A binder at this site on the Nocardia polyketide cyclase / dehydrase and lipid transport protein faced a crowded charge problem. Aspartates and glutamates lay among arginines on short strands and loops, with only scattered hydrophobic side chains, so a charge that suited one neighbour could repel the next. All structures and binding effects described here were computed, and none should be taken as an experimental finding.

Target sequence: MRVRAFKRVALPIDVVWAALADHEGMSDWSPGVTVTLERDGDLERNGVGAVRCVRGPGIVLREEVTGYERDRWLAYRLVSGLPLRGYRGEVFLSRCDEETAITWTLMCENRSALVRFGLGLYANIFINALVRTARRGTLVRK

Starting antibody Fv: VH: EVQLVESGGGLVQPGGSLRLSCAASGFTFRSYAMVWVRQAPGKGLEWVAFITSDEDEKYYADTMKGRFTISRDNSKNTLYLQMNSLRAEDTAVYYCTRLYQSLYGRPVWGQGTLVTVSS VL: DIQMTQSPSSLSASVGDRVTITCSASSSIRYAYWYQQKPGKSPKPWIYRTSNLESGVPSRFSGSGSGTDFTLTISSLQPEDFATYYCQHIKRGSITFGQGTKVEIK

Predicted structure:
């Protein structure tokens, strides 16, 4: 199955990417969530092969980066921590005039309508957190 | 069409310097880490240098460290290798390559440029 | 640095033969990458992340392995498969190739 969240924001694409690709900086997305790199990427530290450990209330999960194209595309897959088969995520960024279009897609092999609804909620939570974090980065730069 | 085209090879005396260029086209160059690999005549492949997409990190094989400098100009879609203090054992075909960085993107290699170091 | 040692350095085989090339790493690695190179040509990416065939690679090729030992196998050798094959590992700060295995016609 596949669910998507979409958002168009008045932010430069490199500012959005800086927030998206900073795995350990995701610790600032929500109180009570800590993200650490368990393994560096093969070529770039946050790139393909990196494994991030996300710890939150009642949850510990590990994700491996499987796609990394600066200012364009981040992909990852679940290593452990959720009872989902083939769970993976993708985030695409594109320039639209002075704005950035963000598409966050979550996928898995499960077919439950409950799982679909839950993934839809998570996709929206993640994309909104990304935008908030990217906006804070813009304010710091000013 | 994704292409990498190396240039700047040639004949140079030991102790000399040479700058190689790699012109990239058909993809968003600034999004990718880039690599130099060389191959001496009749020999195997040897990694030379690597640079991240944002230029923050540069890595070199031990035998090139201090003599070679990798750089890039993302505005010109060009990768560079500055080679100084050249030795006869640096004689090789030098390849520019975009290594594997996504399940959907193909790795790309240039045709190579020959560097000959002889007295 | 991790060293990659290929075996054999060369082999002679006939069309239709099963060919196995091995690559041993000096310490554990996550993935091996394989390249095919013909004389006068650039290396062609062949197998990525140990077992995944690049686009256009015939299904008679396969890759396997884990830890320190990795293999490339050709189930039934064809005339176009005579080439040199290289294994590679990638780690941030270090990229290493095997010395190559030349596959020749018998």
């Amino acid at each position: 199955m596949r669910v998507r969240a979409f958002k168009r924001v008045a932010l430069p694409i490199d500012v959005v990417w800086a927030a998206l690709a900073d795995h350990e900086g995701m610790s600032d997305w929500s109180p009570g969530v800590t993200v650490t790199l368990e393994r560096d990427g093969d070529l770039e530290r946050n790139g393909v092969g990196a494994v991030r450990c996300v710890r939150g209330p009642g949850i510990v999960l590990r994700e491996e980066v499987t796609g990394y194209e600066r200012d364009r595309w981040l992909a990852y897959r679940l290593v452990s921590g959720l009872p989902l088969r083939g769970y993976r995520g993708e985030v695409f960024l594109s320039r639209c005039d002075e704005e950035t279009a963000i598409t966050w897609t979550l996928m898995c092999e499960n077919r439950s309508a409950l799982v679909r609804f839950g993934l839809g909620l998570y996709a929206n939570i993640f994309i909104n957190a990304l935008v908030r974090t990217a906006r804070r980065g813009t304010l710091v730069r000013k | 069409e994704v292409q990498l085209v190396e240039s700047g090879g040639g004949l140079v005396q030991p102790g000399g310097s040479l700058r190689l260029s790699c012109a990239a086209s058909g993809f968003t160059f600034r999004s990718y880490a880039m690599v130099w690999v060389r191959q001496a005549p009749g020999k195997g492949l040897e990694w030379v240098a690597f640079i991240t997409s944002d230029e923050d990190e540069k890595y070199y094989a031990d035998t090139m460290k201090g003599r070679f400098t990798i750089s890039r100009d993302n505005s010109k879609n060009t990768l560079y290798l500055q080679m100084n203090s050249l030795r006869a054992e640096d004689t090789a075909v030098y390849y520019c390559t975009r290594l594997y960085q996504s399940l959907y993107g193909r790795p790309v290699w240039g045709q190579g440029t020959l560097v000959t170091v002889s007295s | 640095d991790i060293q990659m040692t290929q075996s054999p350095s060369s082999l002679s085989a006939s069309v239709g033969d099963r060919v196995t090339i091995t690559c041993s790493a000096s310490s554990s690695i996550r993935y091996a990458y394989w390249y095919q190179q013909k004389p006068g040509k650039s290396p062609k990416p062949w197998i990525y992340r140990t077992s995944n065939l690049e686009s256009g690679v015939p299904s008679r090729f396969s890759g396997s392995g884990s830890g320190t030992d990795f293999t490339l196998t050709i189930s039934s050798l064809q005339p176009e498969d005579f080439a040199t094959y290289y294994c590679q590992h990638i780690k941030r700060g270090s990229i290493t190739f095997g010395q190559g295995t030349k596959v020749e016609i018998k």

Residues marked HC (heavy chain) or LC (light chain) belong to the binder, and all others to the target. Numbering is sequential along each chain.

The first step, HC Arg30His/Ser31Gln, was predicted to bind about as well as the start, which remained the working design. HC His30 rested against Arg70, giving up a salt bridge to Asp71 but also an unfavourable approach to Arg95. HC Gln31 still touched Glu69 but lacked the serine's hydrogen bonds to Arg70. Relief of repulsion may have offset the lost bonds.

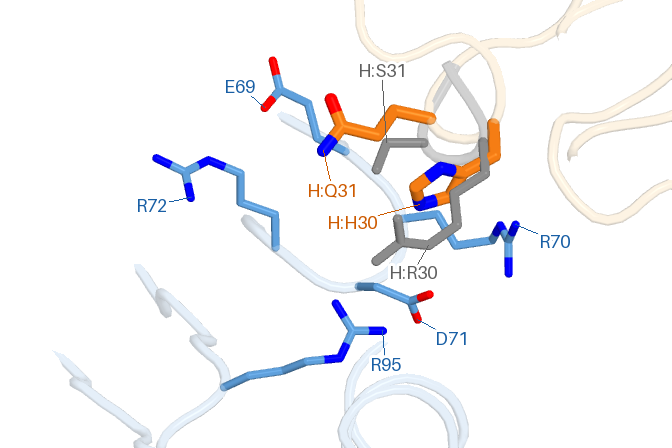
HC Arg30His/Ser31Gln with Glu69, Arg70, Asp71, Arg72 and Arg95, showing old side chains in gray, new ones in orange and target residues in blue. Each close-up shows one of several predicted models, with close polar atoms joined by dashes; the text counts only contacts that most of the models share.

HC Ser53Glu probably left the binder holding the target far less tightly, and was discarded. The serine had hydrogen-bonded to Glu44 through both side chain and backbone while lying against Arg70. The variant could not be placed reliably, but a longer, negative side chain beside Glu44 plausibly brought both crowding and repulsion.

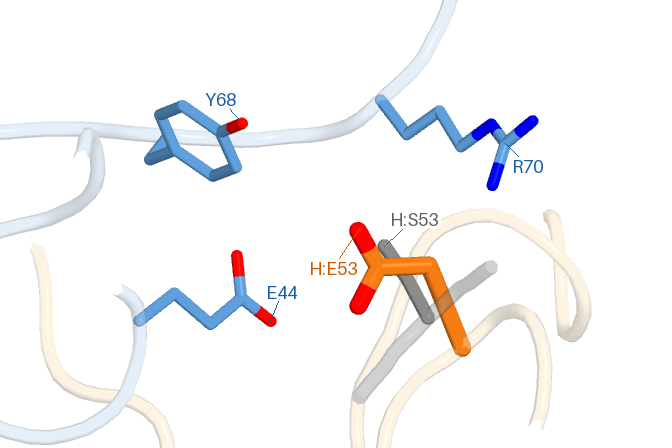
HC Ser53Glu with Glu44, Tyr68 and Arg70.

HC Ser31Arg/Leu99Pro was expected to lower affinity sharply and was dropped. HC Ser31 had bonded to Arg70, whereas HC Leu99 only grazed Leu43. No dependable bound structure emerged. Proline may have distorted CDR-H3, although this pair alone could not assign the blame.

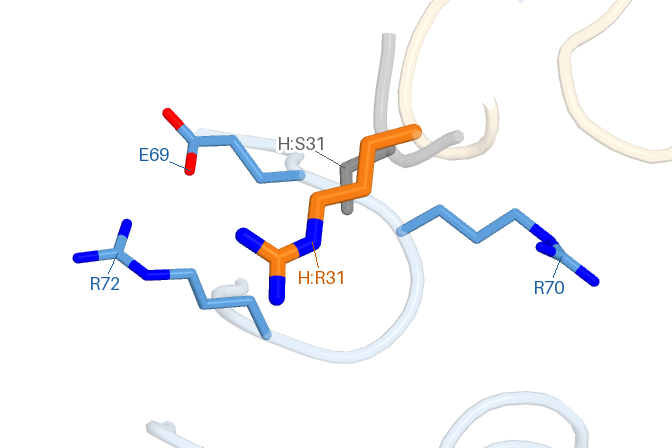
HC Ser31Arg with Glu69, Arg70 and Arg72.

For HC Ser53Met with LC Arg92Gln, predicted engagement was greatly reduced, and neither was kept. The binding arrangement was uncertain, but the chemistry removed was clear: methionine lacked the hydroxyl that met Glu44, and glutamine could not reproduce the arginine's salt bridge to Asp40.

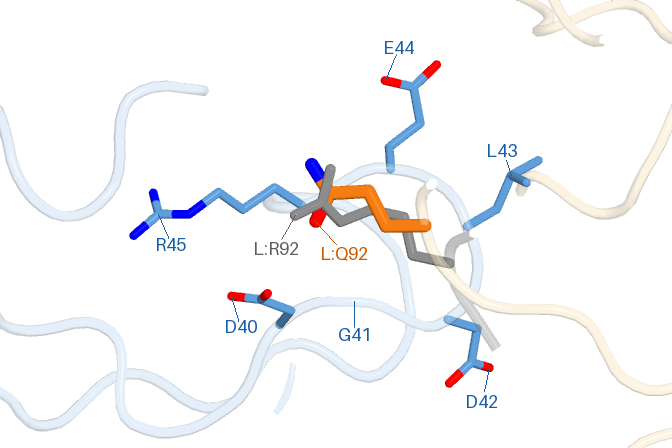
LC Arg92Gln with the target loop from Asp40 to Arg45.

HC Ser53Tyr with LC Ile90Gln severely compromised modelled affinity and was set aside, again without a trustworthy structure. LC Ile90 had lain against Asp42 and Leu43, where glutamine would be more polar. Acidic, hydrophobic and aromatic replacements of HC Ser53 had now all accompanied large losses, suggesting limited room, though only glutamate was tested alone.

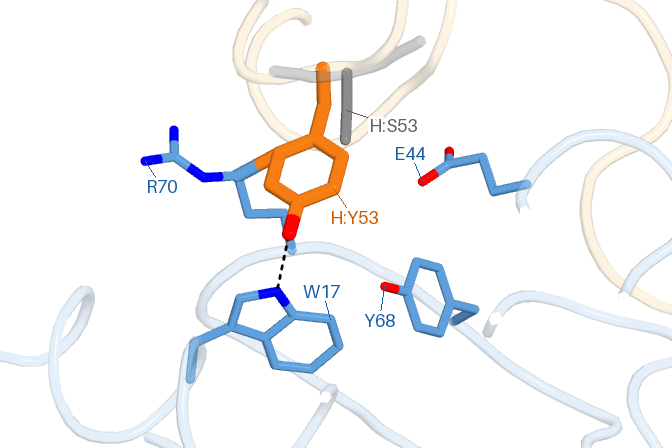
HC Ser53Tyr with Trp17, Glu44, Tyr68 and Arg70.

With HC Asp54Ser/Gln101Asn, binding rose in the model, and this became the working design. HC Ser54 removed a carboxylate from beside Glu44, keeping only faint contact with Arg70. HC Asn101 traded packing on Leu43 for a backbone hydrogen bond to Tyr68, and HC Tyr100 now hydrogen-bonded to Asp42 and touched Val48. These gains apparently outweighed lost hydrogen bonds from HC Ser31 to Arg70 and HC Ser102 to Glu69, but the mutations' shares were inseparable.

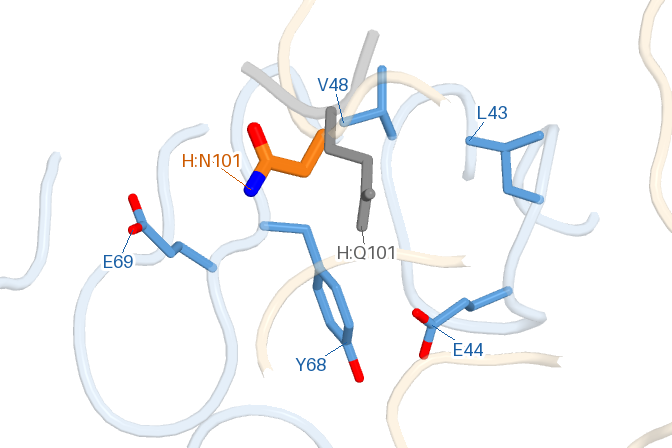
HC Gln101Asn with Leu43, Glu44, Val48, Tyr68 and Glu69.

The LC Glu54Gln variant was predicted to bind better than the working design and replaced it. Neither side chain made lasting contact with the target, so contacts did not explain the gain. Removing a negative charge may have eased long-range repulsion from the acidic site.

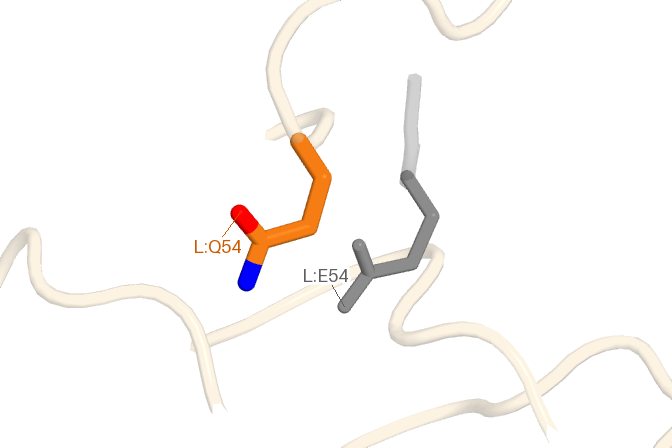
LC Glu54Gln, with no target residue near enough to draw.

HC Thr52Tyr probably weakened binding and was not retained. The threonine had touched Glu44; tyrosine also covered Leu43 and hydrogen-bonded to its backbone, while LC Arg49 gained a salt bridge to Asp42. However, HC Ser53 lost its backbone bond to Glu44 and its contact with Arg70, and LC Ile90 left Asp42. The ring seemed to win its contacts by displacing a more valuable neighbour.

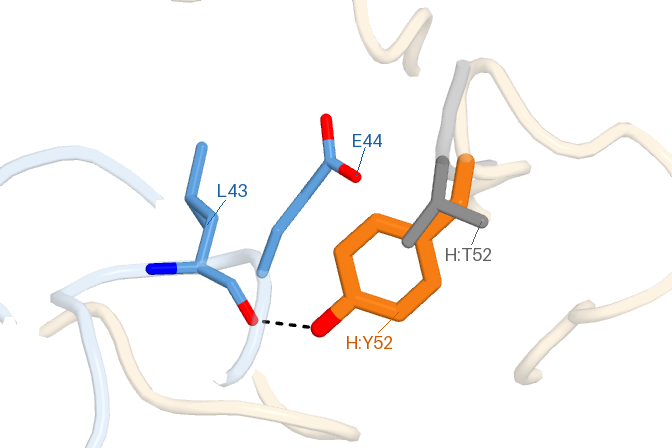
HC Thr52Tyr with Leu43 and Glu44.

HC Ala33Arg/Leu103Phe with LC Ile95Leu was expected to cut affinity substantially and was rejected. HC Arg33 reached the Leu43 backbone, and HC Phe103 kept the leucine's contacts with Val48 and Thr66 while extending to Glu64 and Arg77. LC Leu95 lost a light touch on Leu43, and LC Ile90 slipped from Asp42. These changes hardly explained so large a drop, though confining an arginine beside hydrophobic Leu43 may have been costly.

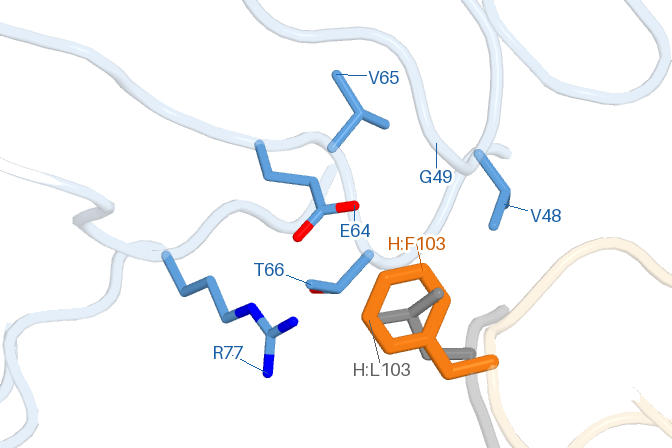
HC Leu103Phe with Val48, Gly49, Glu64, Val65, Thr66 and Arg77.

Under HC Tyr32Asp/Tyr100Glu/Leu103Asn, computed engagement was reduced, so the working design stood. HC Asp32 lost the tyrosine's hydrogen bond to Glu69, HC Glu100 abandoned Asp42 and Val48, and HC Asn103 let go of Val48 and Thr66. New hydrogen bonds from HC Asn101 to Glu44 and HC Ser102 to Glu69 apparently could not offset lost packing and added negative charge.

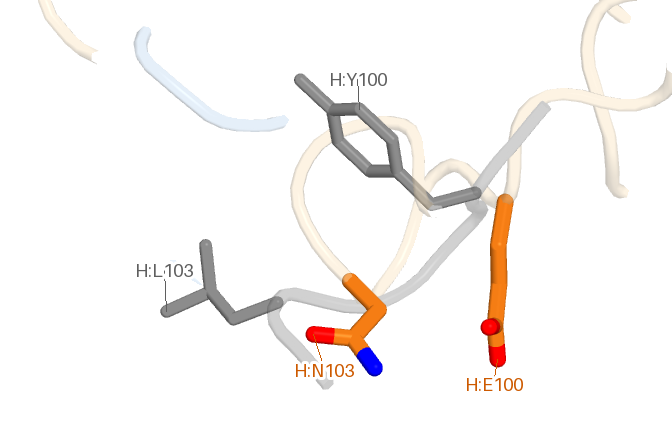
HC Leu103Asn/Tyr100Glu, with the old binder overlaid on the new pose and no target residue near enough to draw.

HC Tyr100Phe/Ser102Val with LC Arg92Ile greatly compromised predicted affinity and went no further. HC Phe100 touched Asp42 and Leu43 but had no hydroxyl to bond with Asp42, while HC Val102 stayed against Trp73. LC Ile92 retained packing along Leu43 to Arg45 but lost the Asp40 salt bridge and the backbone bond to Asp42. HC Ser53 also lost its backbone bond to Glu44. Although LC Arg49 reached Asp42, the acidic loop seemed to need its original polar partners.

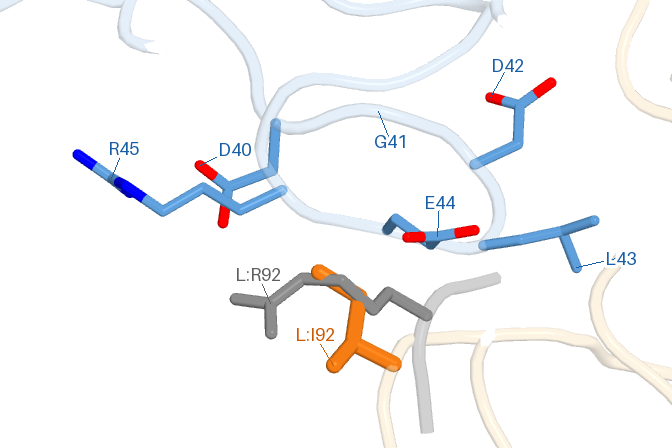
LC Arg92Ile with the target loop from Asp40 to Arg45.

With HC Thr52Gly and LC Asn52Thr/Ile95Phe, modelled binding rose, and all three were carried forward. HC Gly52 scarcely touched Glu44, but HC Ser54 gained a backbone hydrogen bond to it, and HC Glu57 moved against it despite their like charges. LC Phe95 packed against Leu43, which the isoleucine had only brushed; LC position 52 stayed clear of the target. HC Tyr32 lost its bond to Glu69, and LC Ile90 lost its packing. Glycine may have let CDR-H2 settle closer, consistent with the earlier tyrosine result, but no mutation was isolated.

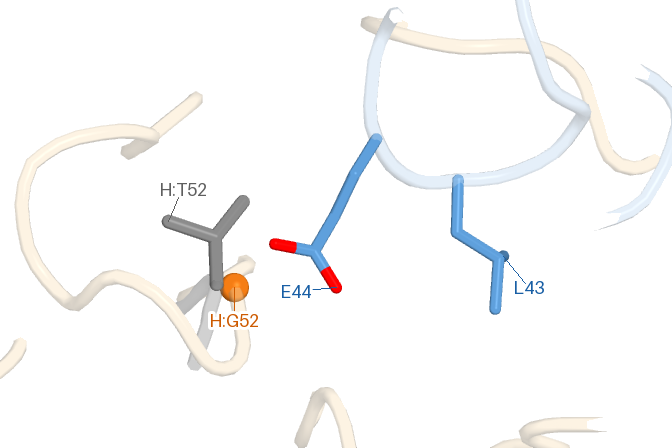
HC Thr52Gly with Leu43 and Glu44.

HC Ser31Arg alone was judged equivalent in predicted binding and was not adopted. It exchanged contact with Glu69 for packing against Arg72, where like charges may have cancelled any benefit. This tolerance pointed to proline as the likelier problem in the earlier HC Ser31Arg/Leu99Pro step, although the background had changed.

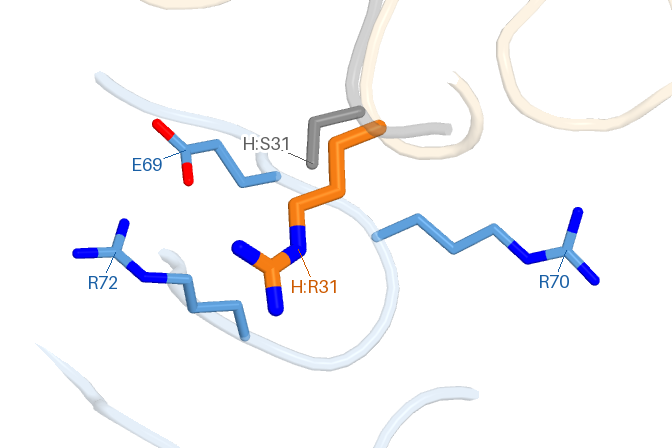
HC Ser31Arg with Glu69, Arg70 and Arg72.

HC Ser31Arg/Leu99Gly probably tightened binding and became the working design. HC Arg31 again lay against Arg72. HC Gly99 surrendered most of the leucine's contact with Leu43, while HC Asn101 packed against Tyr68 and LC Ile90 returned to Asp42. Since arginine alone had been neutral, glycine appeared responsible, at least in this pairing, perhaps by giving CDR-H3 the freedom that proline would deny.

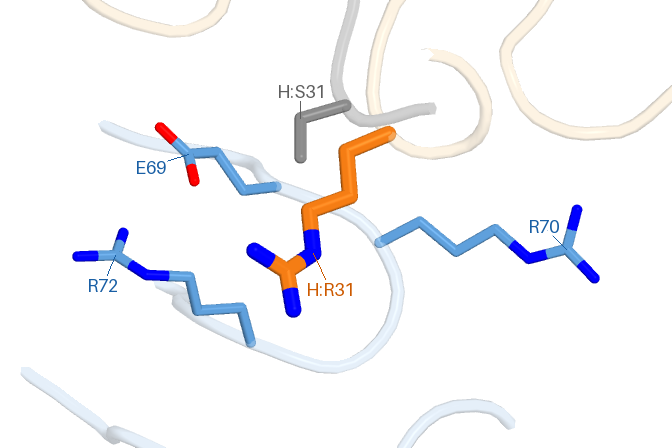
HC Ser31Arg, from the pairing with HC Leu99Gly, beside Glu69, Arg70 and Arg72.

That design was the best overall, with a confidently modelled interface and predicted binding far better than the start's. It carried HC Ser31Arg/Thr52Gly/Asp54Ser/Leu99Gly/Gln101Asn and LC Asn52Thr/Glu54Gln/Ile95Phe.

Final sequence: VH: EVQLVESGGGLVQPGGSLRLSCAASGFTFRRYAMVWVRQAPGKGLEWVAFIGSSEDEKYYADTMKGRFTISRDNSKNTLYLQMNSLRAEDTAVYYCTRGYNSLYGRPVWGQGTLVTVSS VL: DIQMTQSPSSLSASVGDRVTITCSASSSIRYAYWYQQKPGKSPKPWIYRTSTLQSGVPSRFSGSGSGTDFTLTISSLQPEDFATYYCQHIKRGSFTFGQGTKVEIK

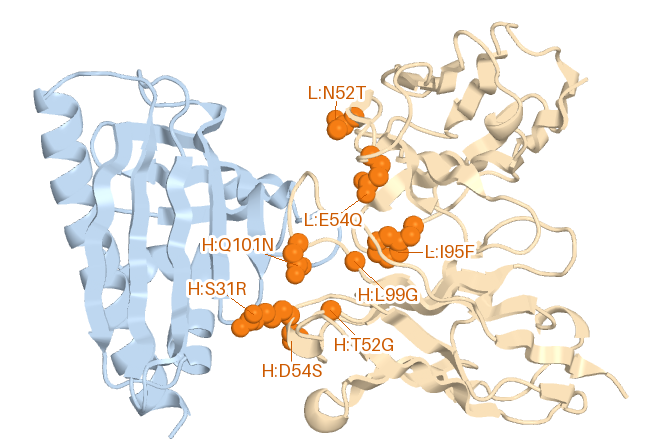
The final complex, with the target in pale blue, the binder in pale orange and side chains that differ from the start as orange spheres.

The predictions favoured polar partners for the target's acidic loop: a small hydroxyl at HC Ser53 for Glu44, a phenol at HC Tyr100 for Asp42, and a positive charge at LC Arg92 for Asp40. LC Arg30 and LC Arg49 added salt bridges to Asp42. Hydrophobic cover came from HC Phe50 and LC Phe95 on Leu43 and from HC Leu103 on Val48, while the backbones of HC Asn101 and HC Leu103 bonded to Tyr68 and Thr66. Glycine appeared to suit HC 52 and HC 99, and neutral side chains suited position 54 in both chains, though much of this evidence came from combined mutations.

The predictions disfavoured bulk at HC 52 or HC 53, proline at HC 99, added acidic side chains, and exchanging the loop's polar partners for hydrophobic ones. Extra contacts did not reliably help, particularly when they disturbed the hydrogen bonds around Glu44.